Student: One target lysine sits amid acidic, polar and oily binder side chains, on a (2Fe-2S) ferredoxin domain-containing protein from Sphingomonadaceae.

The target is: MKTHVRSDWRGAILVCRKCGKKAGGGFGPKGKTSLAKALRKEMHGGKGRKARLGVVEVGCLGVCPKHAVTVVDASHPGEWLIVPAGTPVEEVAARLDAAAPTAARPGPAAEDGGRQPPA

The starting minibinder is: GPPYEIEFDRDYNGELEIDVTGYEGASEEEVFRVALEAAKRYLDARVLFELENPDDEEDDKIYNLPAKEFIKKAKEELGLN

Co-folded model of the target and the binder:
């Protein structure tokens, strides 16, 4: 029995599948593709272990925004992205902190990185 | 089993949702047929449907429709009247 499988993923982007269905697609050049597919194309990602960036759909994450899709960047799992349907995929890619397939992580450590004050 | 999934949920307002996902390798015809039969059984439901086209240049099949409207769409896709 295998206990592990190697992959080339340097990062992972998780996209809520049910959010996308509720939004009716709304991404890509014709507005008729899923956010995950549009992001794979824009960021040169994939679903398989040979991709440099994993971009996969996942089941419900318990956050059900209206007309938007919840996205988790595995590199920043403590702060999830809410992407309105119809957002240009280039803008979504720019907002994600996913590493390029062979590049170091972007920029310096975030001075303003999503700090959320305690209640 | 087949590479698709159907789940039945209720939303916050109590509306029945027929949640259909076709995975890689799924027959488009079979996914639509299964979803169509579910929609016919639960005419008051809403159908949430996704089938990603493996061709990156083609549109995906993603719908959020009342069951009666989904039935019309599915029949068109299956070549039925």
């Amino acid at each position: 029995m295998k206990t592990h499988v190697r992959s080339d993923w340097r990062g992972a982007i998780l996209v809520c599948r049910k959010c996308g269905k509720k939004a009716g697609g709304g991404f890509g050049p014709k507005g008729k593709t899923s956010l995950a597919k549009a992001l794979r194309k824009e960021m040169h990602g994939g679903k398989g272990r040979k991709a440099r960036l994993g971009v996969v759909e996942v089941g419900c994450l318990g956050v059900c925004p209206k007309h938007a899709v919840t996205v988790v960047d595995a590199s920043h799992p403590g702060e999830w992205l809410i992407v309105p349907a119809g957002t240009p995929v280039e803008e979504v890619a720019a907002r994600l902190d996913a590493a390029a397939p062979t590049a170091a992580r972007p920029g310096p450590a975030a001075e303003d990185g999503g700090r959320q004050p305690p209640a | 089993g087949p590479p698709y999934e159907i789940e039945f949920d209720r939303d916050y307002n109590g509306e029945l949702e027929i949640d259909v996902t076709g995975y890689e390798g799924a027959s488009e015809e079979e996914v639509f047929r299964v979803a169509l039969e579910a929609a016919k059984r639960y005419l008051d439901a809403r159908v949430l449907f996704e089938l990603e086209n493996p061709d990156d240049e083609e549109d995906d099949k993603i719908y959020n429709l009342p069951a009666k409207e989904f039935i019309k769409k599915a029949k068109e896709e299956l070549g039925l009247n």

How do they meet?

Tutor: That residue is target Lys21, part of a strongly basic surface. The binder's strands cover it and its helix neighbours Lys18 and Lys22, while an acidic binder loop, positions 52 to 60, lies against target Lys37. The structures are models, so every effect on binding is computed rather than measured.

Student: What happens with the binder mutations Asp59→Leu and Asn64→Met?

Tutor: Computed binding goes down sharply. Originally, Asp59 in the loop rests against target Lys32, and Asn64 on the fourth strand hydrogen-bonds to the backbone of target Lys22. Methionine is poorly suited to that bond, but the variant has no reliable placement on the target, so the cause is uncertain.

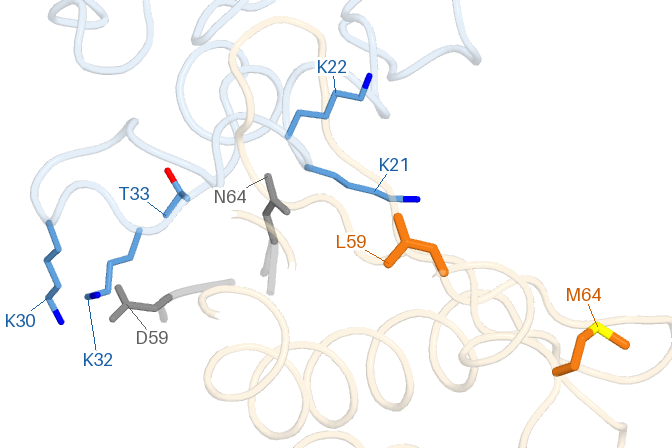
Asp59→Leu and Asn64→Met are overlaid on the earlier pose, with old side chains gray, new ones orange, and target residues including Lys22 and Lys32 blue. In every panel, a dashed line is a polar contact in that particular model; a bond that most other predictions lack is treated as absent in the text.

Student: And Glu50→Tyr with Asp60→Gln?

Tutor: This variant ranks lower than the start. On the third strand, Tyr50 still lies against target Lys21 and removes a negative charge near target Glu57. In the loop, however, Gln60 gives up aspartate's salt bridge to target Lys37 and its hydrogen bond to the backbone of target Ser34. Those losses may outweigh any relief at position 50.

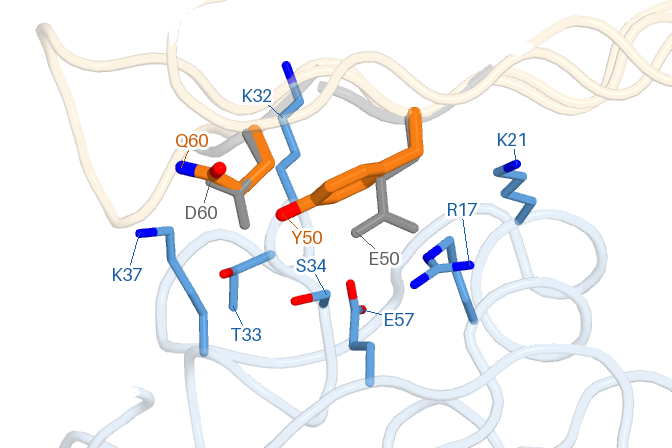
Glu50→Tyr and Asp60→Gln appear with target Lys21, Ser34, Lys37 and Glu57.

Student: How about binder Glu57→Pro and Asp59→Ala?

Tutor: The pair is predicted to bind far more weakly. The binder's own Glu57 forms a salt bridge with target Lys41 in the starting design, and Asp59 touches target Lys32. No dependable complex emerges afterward. Stiffening the loop while removing charge could be responsible.

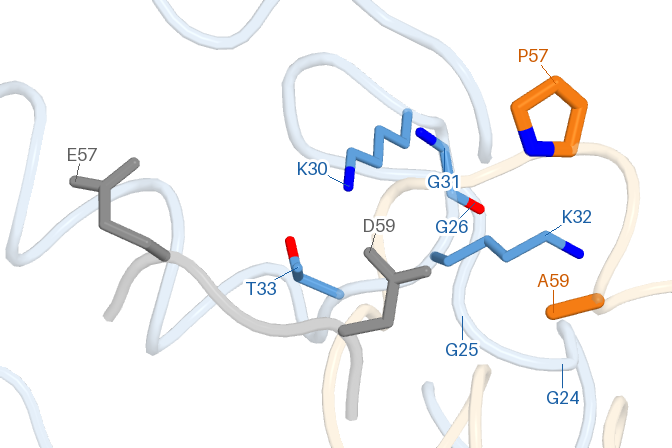
Glu57→Pro and Asp59→Ala are laid onto the earlier pose, with target Lys30, Lys32 and Thr33.

Student: What do Asp59→Tyr and Tyr63→Trp do?

Tutor: They send computed binding far down. A ring replaces the small acid beside target Lys32, and a larger ring replaces the fourth-strand tyrosine that only grazes target Lys21. The resulting arrangement is too uncertain to show which is at fault.

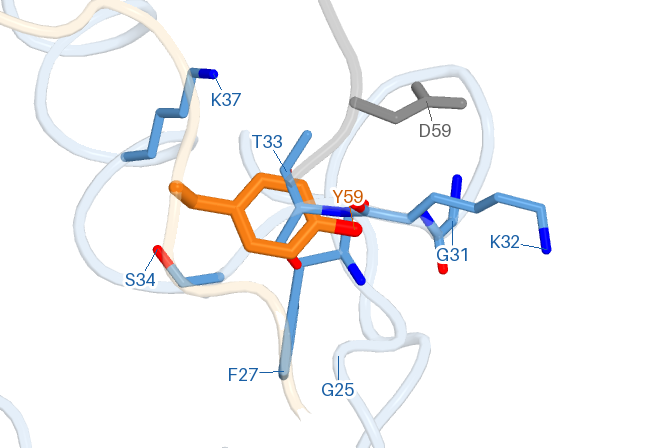
Asp59→Tyr is overlaid on the earlier pose, with target Lys32, Thr33 and Lys37.

Student: Suppose the binder gets Glu57→Trp and Asp60→His.

Tutor: It ranks much lower. These loop acids pair with target Lys41 and Lys37 respectively, and neither replacement is negatively charged. Lost attraction is a plausible reason, though the new contacts cannot be assigned with confidence.

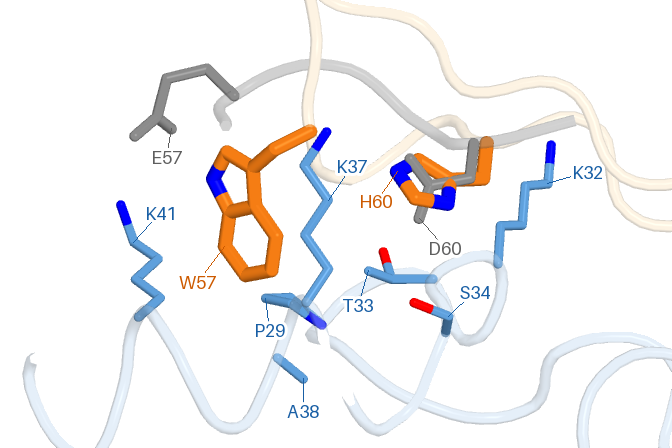
Glu57→Trp and Asp60→His are shown with target Ser34, Lys37 and Lys41.

Student: What about Asn53→Tyr plus Asn64→Trp?

Tutor: Computed binding goes down. Asn53 in the loop has a backbone hydrogen bond with target Lys37, which Tyr53 hardly reaches. Trp64 stays against target Lys22 but lacks asparagine's bond to its backbone. Extra aromatic surface seems a poor trade for these polar links.

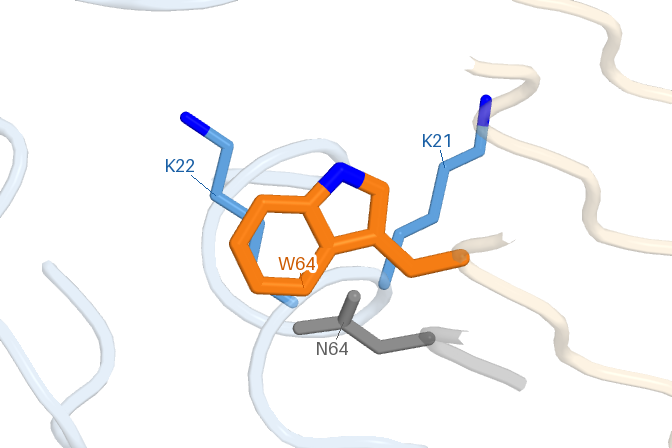
Asn64→Trp appears beside target Lys21 and Lys22.

Student: How does Asp19→Glu fare with Glu50→Phe?

Tutor: That variant is predicted to bind more weakly. On the second strand, Glu19 keeps the salt bridge to target Lys21 and adds packing against it and Lys18. Phe50 retains contact with target Lys21 and reaches Ser34. Yet binder Val20 loses its backbone hydrogen bond to Lys21, suggesting that the larger side chains disturb the fit around that lysine.

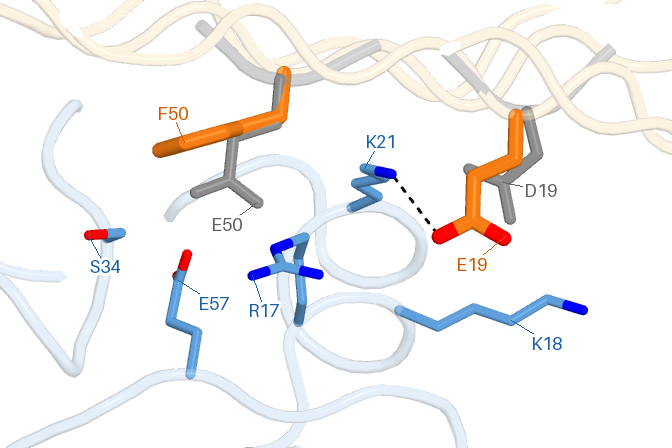
Asp19→Glu and Glu50→Phe are drawn with target Lys18, Lys21 and Ser34.

Student: And Val20→Leu with Glu50→Pro?

Tutor: The ranking falls steeply. Both original residues contact target Lys21, Val20 through its backbone, whereas the variant finds no convincing position. Proline lacks the backbone NH used in strand pairing, so it may disrupt the sheet, although leucine's share is unknown.

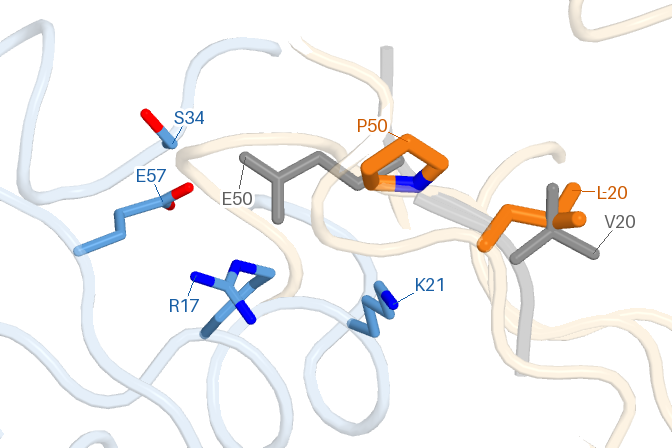
Val20→Leu and Glu50→Pro are laid onto the earlier pose, with target Arg17, Lys21 and Glu57.

Student: What comes of Tyr23→Phe and Glu24→Leu?

Tutor: The variant ranks lower. These loop positions only brush target Arg17 and Lys47 respectively, both before and after. The side chains become more hydrophobic, but the contacts do not explain the decline.

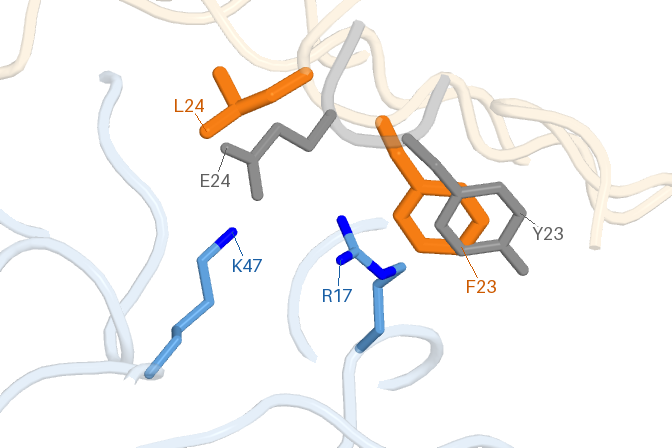
Tyr23→Phe and Glu24→Leu appear with target Arg17 and Lys47.

Student: What if we pair Val20→Ala with Glu50→Lys?

Tutor: Computed binding drops. Ala20 preserves the backbone bond to target Lys21, and Lys50 turns the like-charge encounter with target Glu57 into a salt bridge. Elsewhere, though, binder Glu52 loses its bridge to target Arg40, and binder Asp60 its bond to target Ser34. An attractive local pairing can come with costs across the interface.

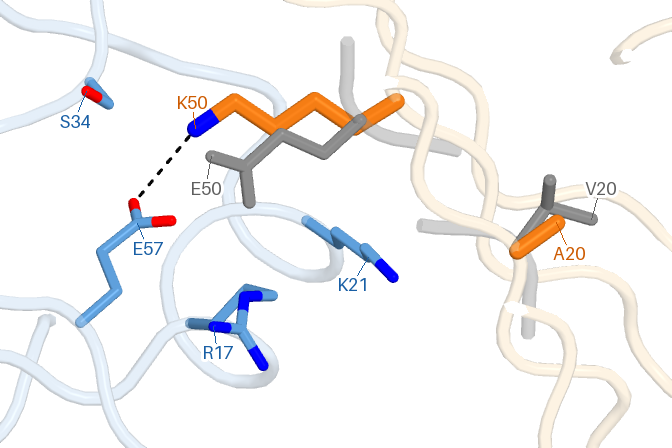
Val20→Ala and Glu50→Lys are shown with target Lys21, Ser34 and Glu57.

Student: How do Asp9→Trp and Leu48→Ile compare with the start?

Tutor: They rank far lower. Asp9 on the first strand forms a salt bridge with target Lys18, while Leu48 on the third nestles against target Lys18, Lys21 and Lys22. Lysines have long hydrocarbon stems that suit a leucine. The variant's placement is unresolved, and either the lost charge or the altered branching could matter.

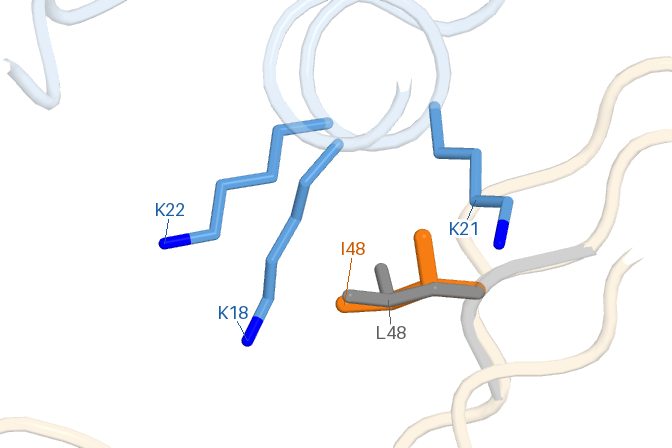
Leu48→Ile is overlaid on the earlier pose, with target Lys18, Lys21 and Lys22.

Student: And Glu24→Thr with Asp60→Pro?

Tutor: Much weaker binding is predicted. Glu24 scarcely meets target Lys47, but Asp60 bonds backbone to backbone with target Lys32 and also engages Ser34 and Lys37. Proline removes both its charge and its backbone NH. That makes position 60 the likelier culprit, though there is no trustworthy complex to confirm it.

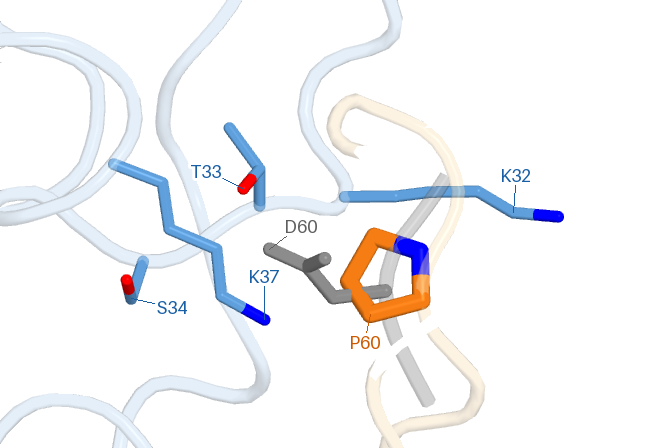
Asp60→Pro is drawn with target Lys32, Thr33, Ser34 and Lys37.

Student: What about Glu50→Asp and Glu52→Leu?

Tutor: Computed binding goes down a long way. Aspartate keeps the negative charge at position 50 but offers less length to lay against target Lys21. Leucine cannot reproduce Glu52's salt bridge to target Arg40. Either might hurt, but where this variant sits is unclear.

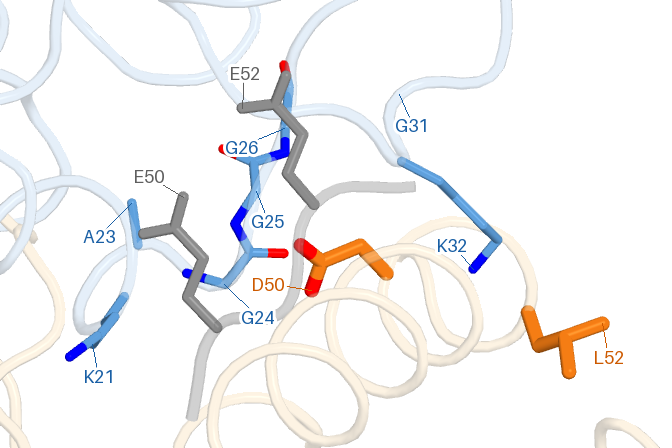
Glu50→Asp and Glu52→Leu are laid onto the earlier pose, with target Lys21, Gly24 and Lys32.

Student: What about Glu24→Asp and Glu50→Gln?

Tutor: This variant is predicted to bind more tightly and becomes the best design so far. Asp24 makes a salt bridge with target Lys47, which glutamate only skimmed. Gln50 remains against target Lys21 and hydrogen-bonds to target Glu57, as an amide of glutamate's length can do without charge repulsion. The binder's acidic loop also rearranges its backbone bonds to target Lys37. Neither mutation can take sole credit, and both carry forward.

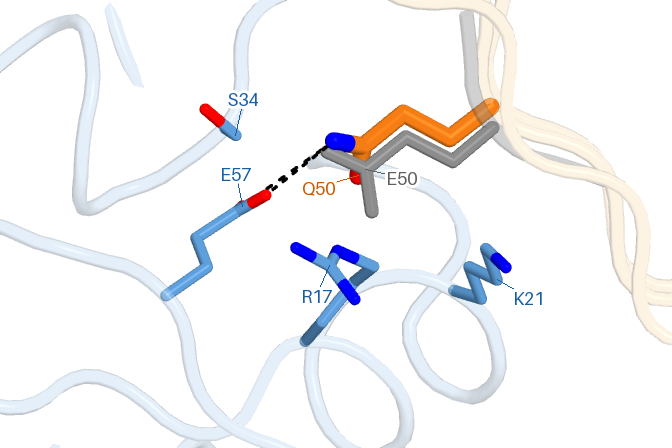
Glu50→Gln appears with target Arg17, Lys21, Ser34 and Glu57.

Student: On that background, what do Leu48→Phe and Glu58→Leu do?

Tutor: The result ranks far below the best design so far. In that design, binder Glu58 lies against target Pro29 and forms a salt bridge with Lys30, while Leu48 fits among target Lys18, Lys21 and Lys22. A rigid ring may crowd those lysines, and Leu58 has no charge to offer. The new contacts are too uncertain to tell.

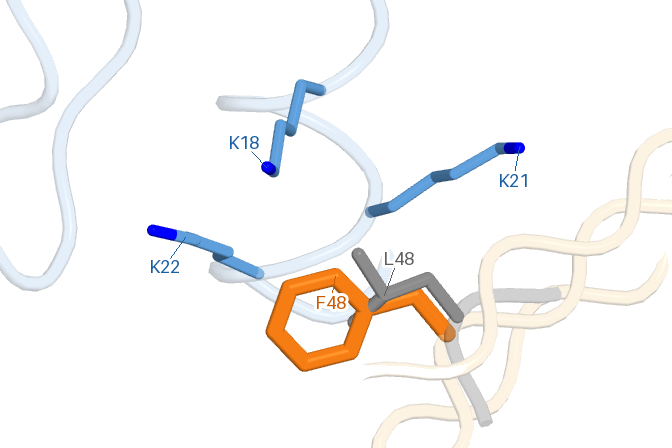
Leu48→Phe is shown with target Lys18, Lys21 and Lys22.

Student: And binder Glu57→Ala with Glu58→Met?

Tutor: Computed binding goes up, so both mutations join the best design so far. Ala57 gives up the bridge to target Lys41 and has no lasting contact. Met58 leaves target Pro29 and Lys30 and makes a backbone hydrogen bond with Lys37. Meanwhile binder Glu52 gains a salt bridge to target Arg17, and binder Asp59 a hydrogen bond to target Thr33. The benefit may come from the loop settling differently, since neither new side chain has an obvious partner.

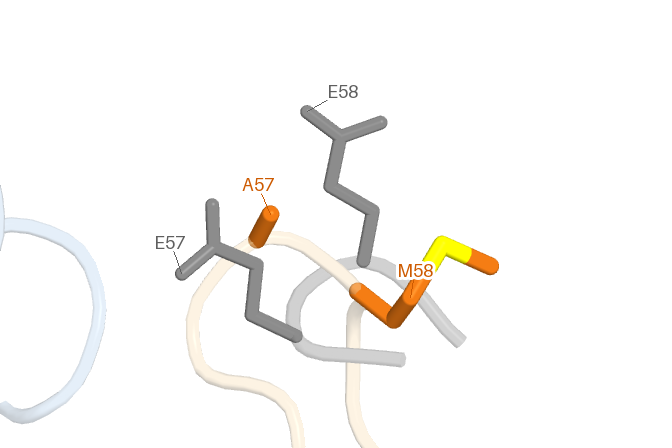
Glu57→Ala and Glu58→Met are shown with the old binder laid onto the new pose and no target residue near enough to draw.

Student: From there, how do Val20→Trp and Asn64→Trp fare?

Tutor: They are predicted to bind far more weakly. Val20 and Asn64 hydrogen-bond with target Lys21 and Lys22 respectively, and with two bulky rings the binder has no well-defined position. Trp64 lacks its bond in the earlier variant too, so that loss may recur, perhaps with crowding at position 20.

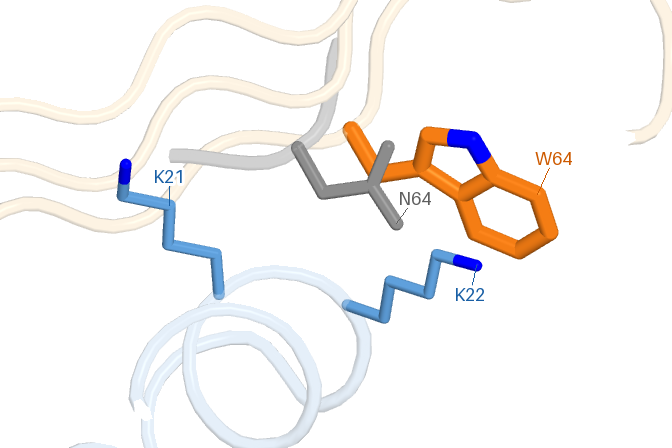
Asn64→Trp is overlaid on the earlier pose, with target Lys21 and Lys22.

Student: What happens with Val20→Gln and Asp24→Tyr?

Tutor: Computed binding falls sharply. Tyrosine cannot keep Asp24's salt bridge to target Lys47. Glutamine favors strands less than valine does, which might unsettle the backbone that bonds to target Lys21. Both ideas are inferences, as no reliable complex is predicted.

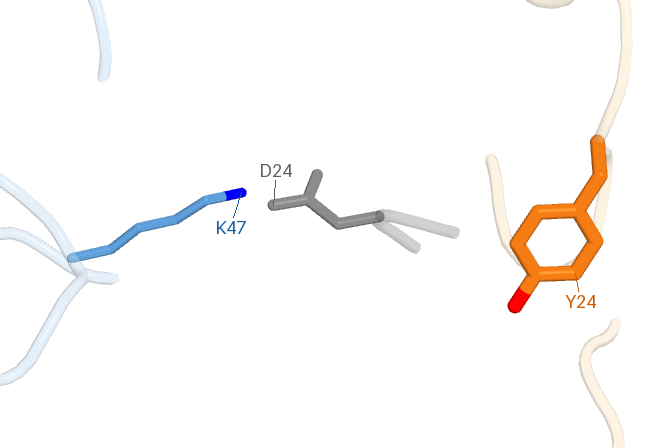
Asp24→Tyr is laid onto the earlier pose, with target Lys47.

Student: And Tyr23→Glu with Asp60→Ser?

Tutor: That variant ranks much lower. In the best design so far, Tyr23 leans on target Arg17 and Asp60 pairs with target Lys37. Glu23 makes no steady contact, despite a charge that could suit arginine, and Ser60 only grazes target Lys32 and Lys37. Binder Glu52 also loses its bridges to target Arg17 and Lys47, so the damage appears to spread.

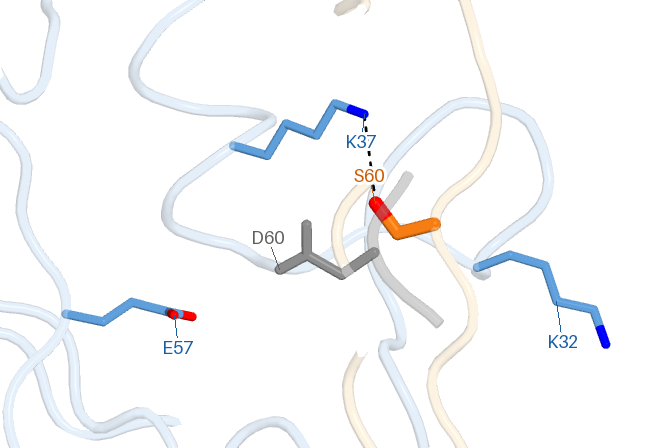
Asp60→Ser appears with target Lys32, Lys37 and Glu57.

Student: Which design is best overall?

Tutor: The one carrying Glu24→Asp, Glu50→Gln, Glu57→Ala and Glu58→Met. It ranks far higher than the start, and its interface is confidently predicted.

Its sequence is: GPPYEIEFDRDYNGELEIDVTGYDGASEEEVFRVALEAAKRYLDARVLFQLENPDDAMDDKIYNLPAKEFIKKAKEELGLN

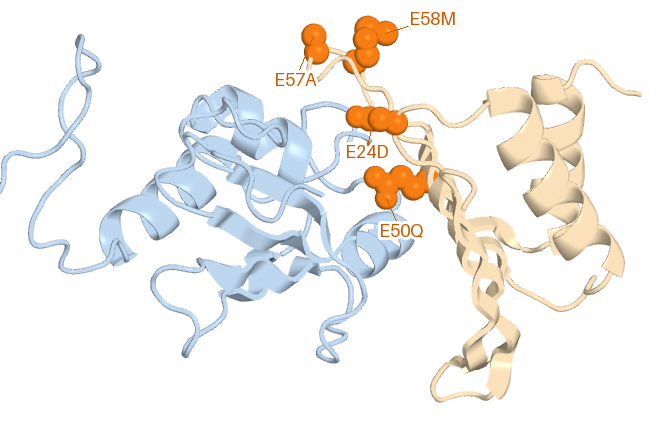
The whole final complex has the target pale blue and the binder pale orange, with side chains that differ from the start as orange spheres.

Student: So what does this target want from a binder?

Tutor: The predictions favor precisely placed acids. Binder Asp9, Glu17 and Asp19 meet the cluster of target Lys18, Lys21 and Lys22. In the binder's loops, Asp24 pairs with target Lys47, Glu52 with target Arg17 and Lys47, Asp56 with target Arg40, and Asp60 with target Lys37. Every variant replacing Asp60 ranks lower. Yet binder positions 57 and 58 do better together as alanine and methionine, so not every salt bridge needs keeping.

Among these charges, the models favor moderate hydrophobic side chains and neutral hydrogen bonders. Binder Leu48 and Ile62 lie against target Lys21, which also bonds to binder Thr21 and the Val20 backbone, and binder Tyr23 rests on target Arg17. Amides suit position 50, facing target Glu57, and position 64, facing the backbone of target Lys22.

Because the mutations come in pairs, single-position rules remain tentative. Still, the predictions argue against prolines at binder positions 50, 57 and 60, aromatic bulk at 20, 48, 50 and 64, and removing the acids at 52, 59 and 60.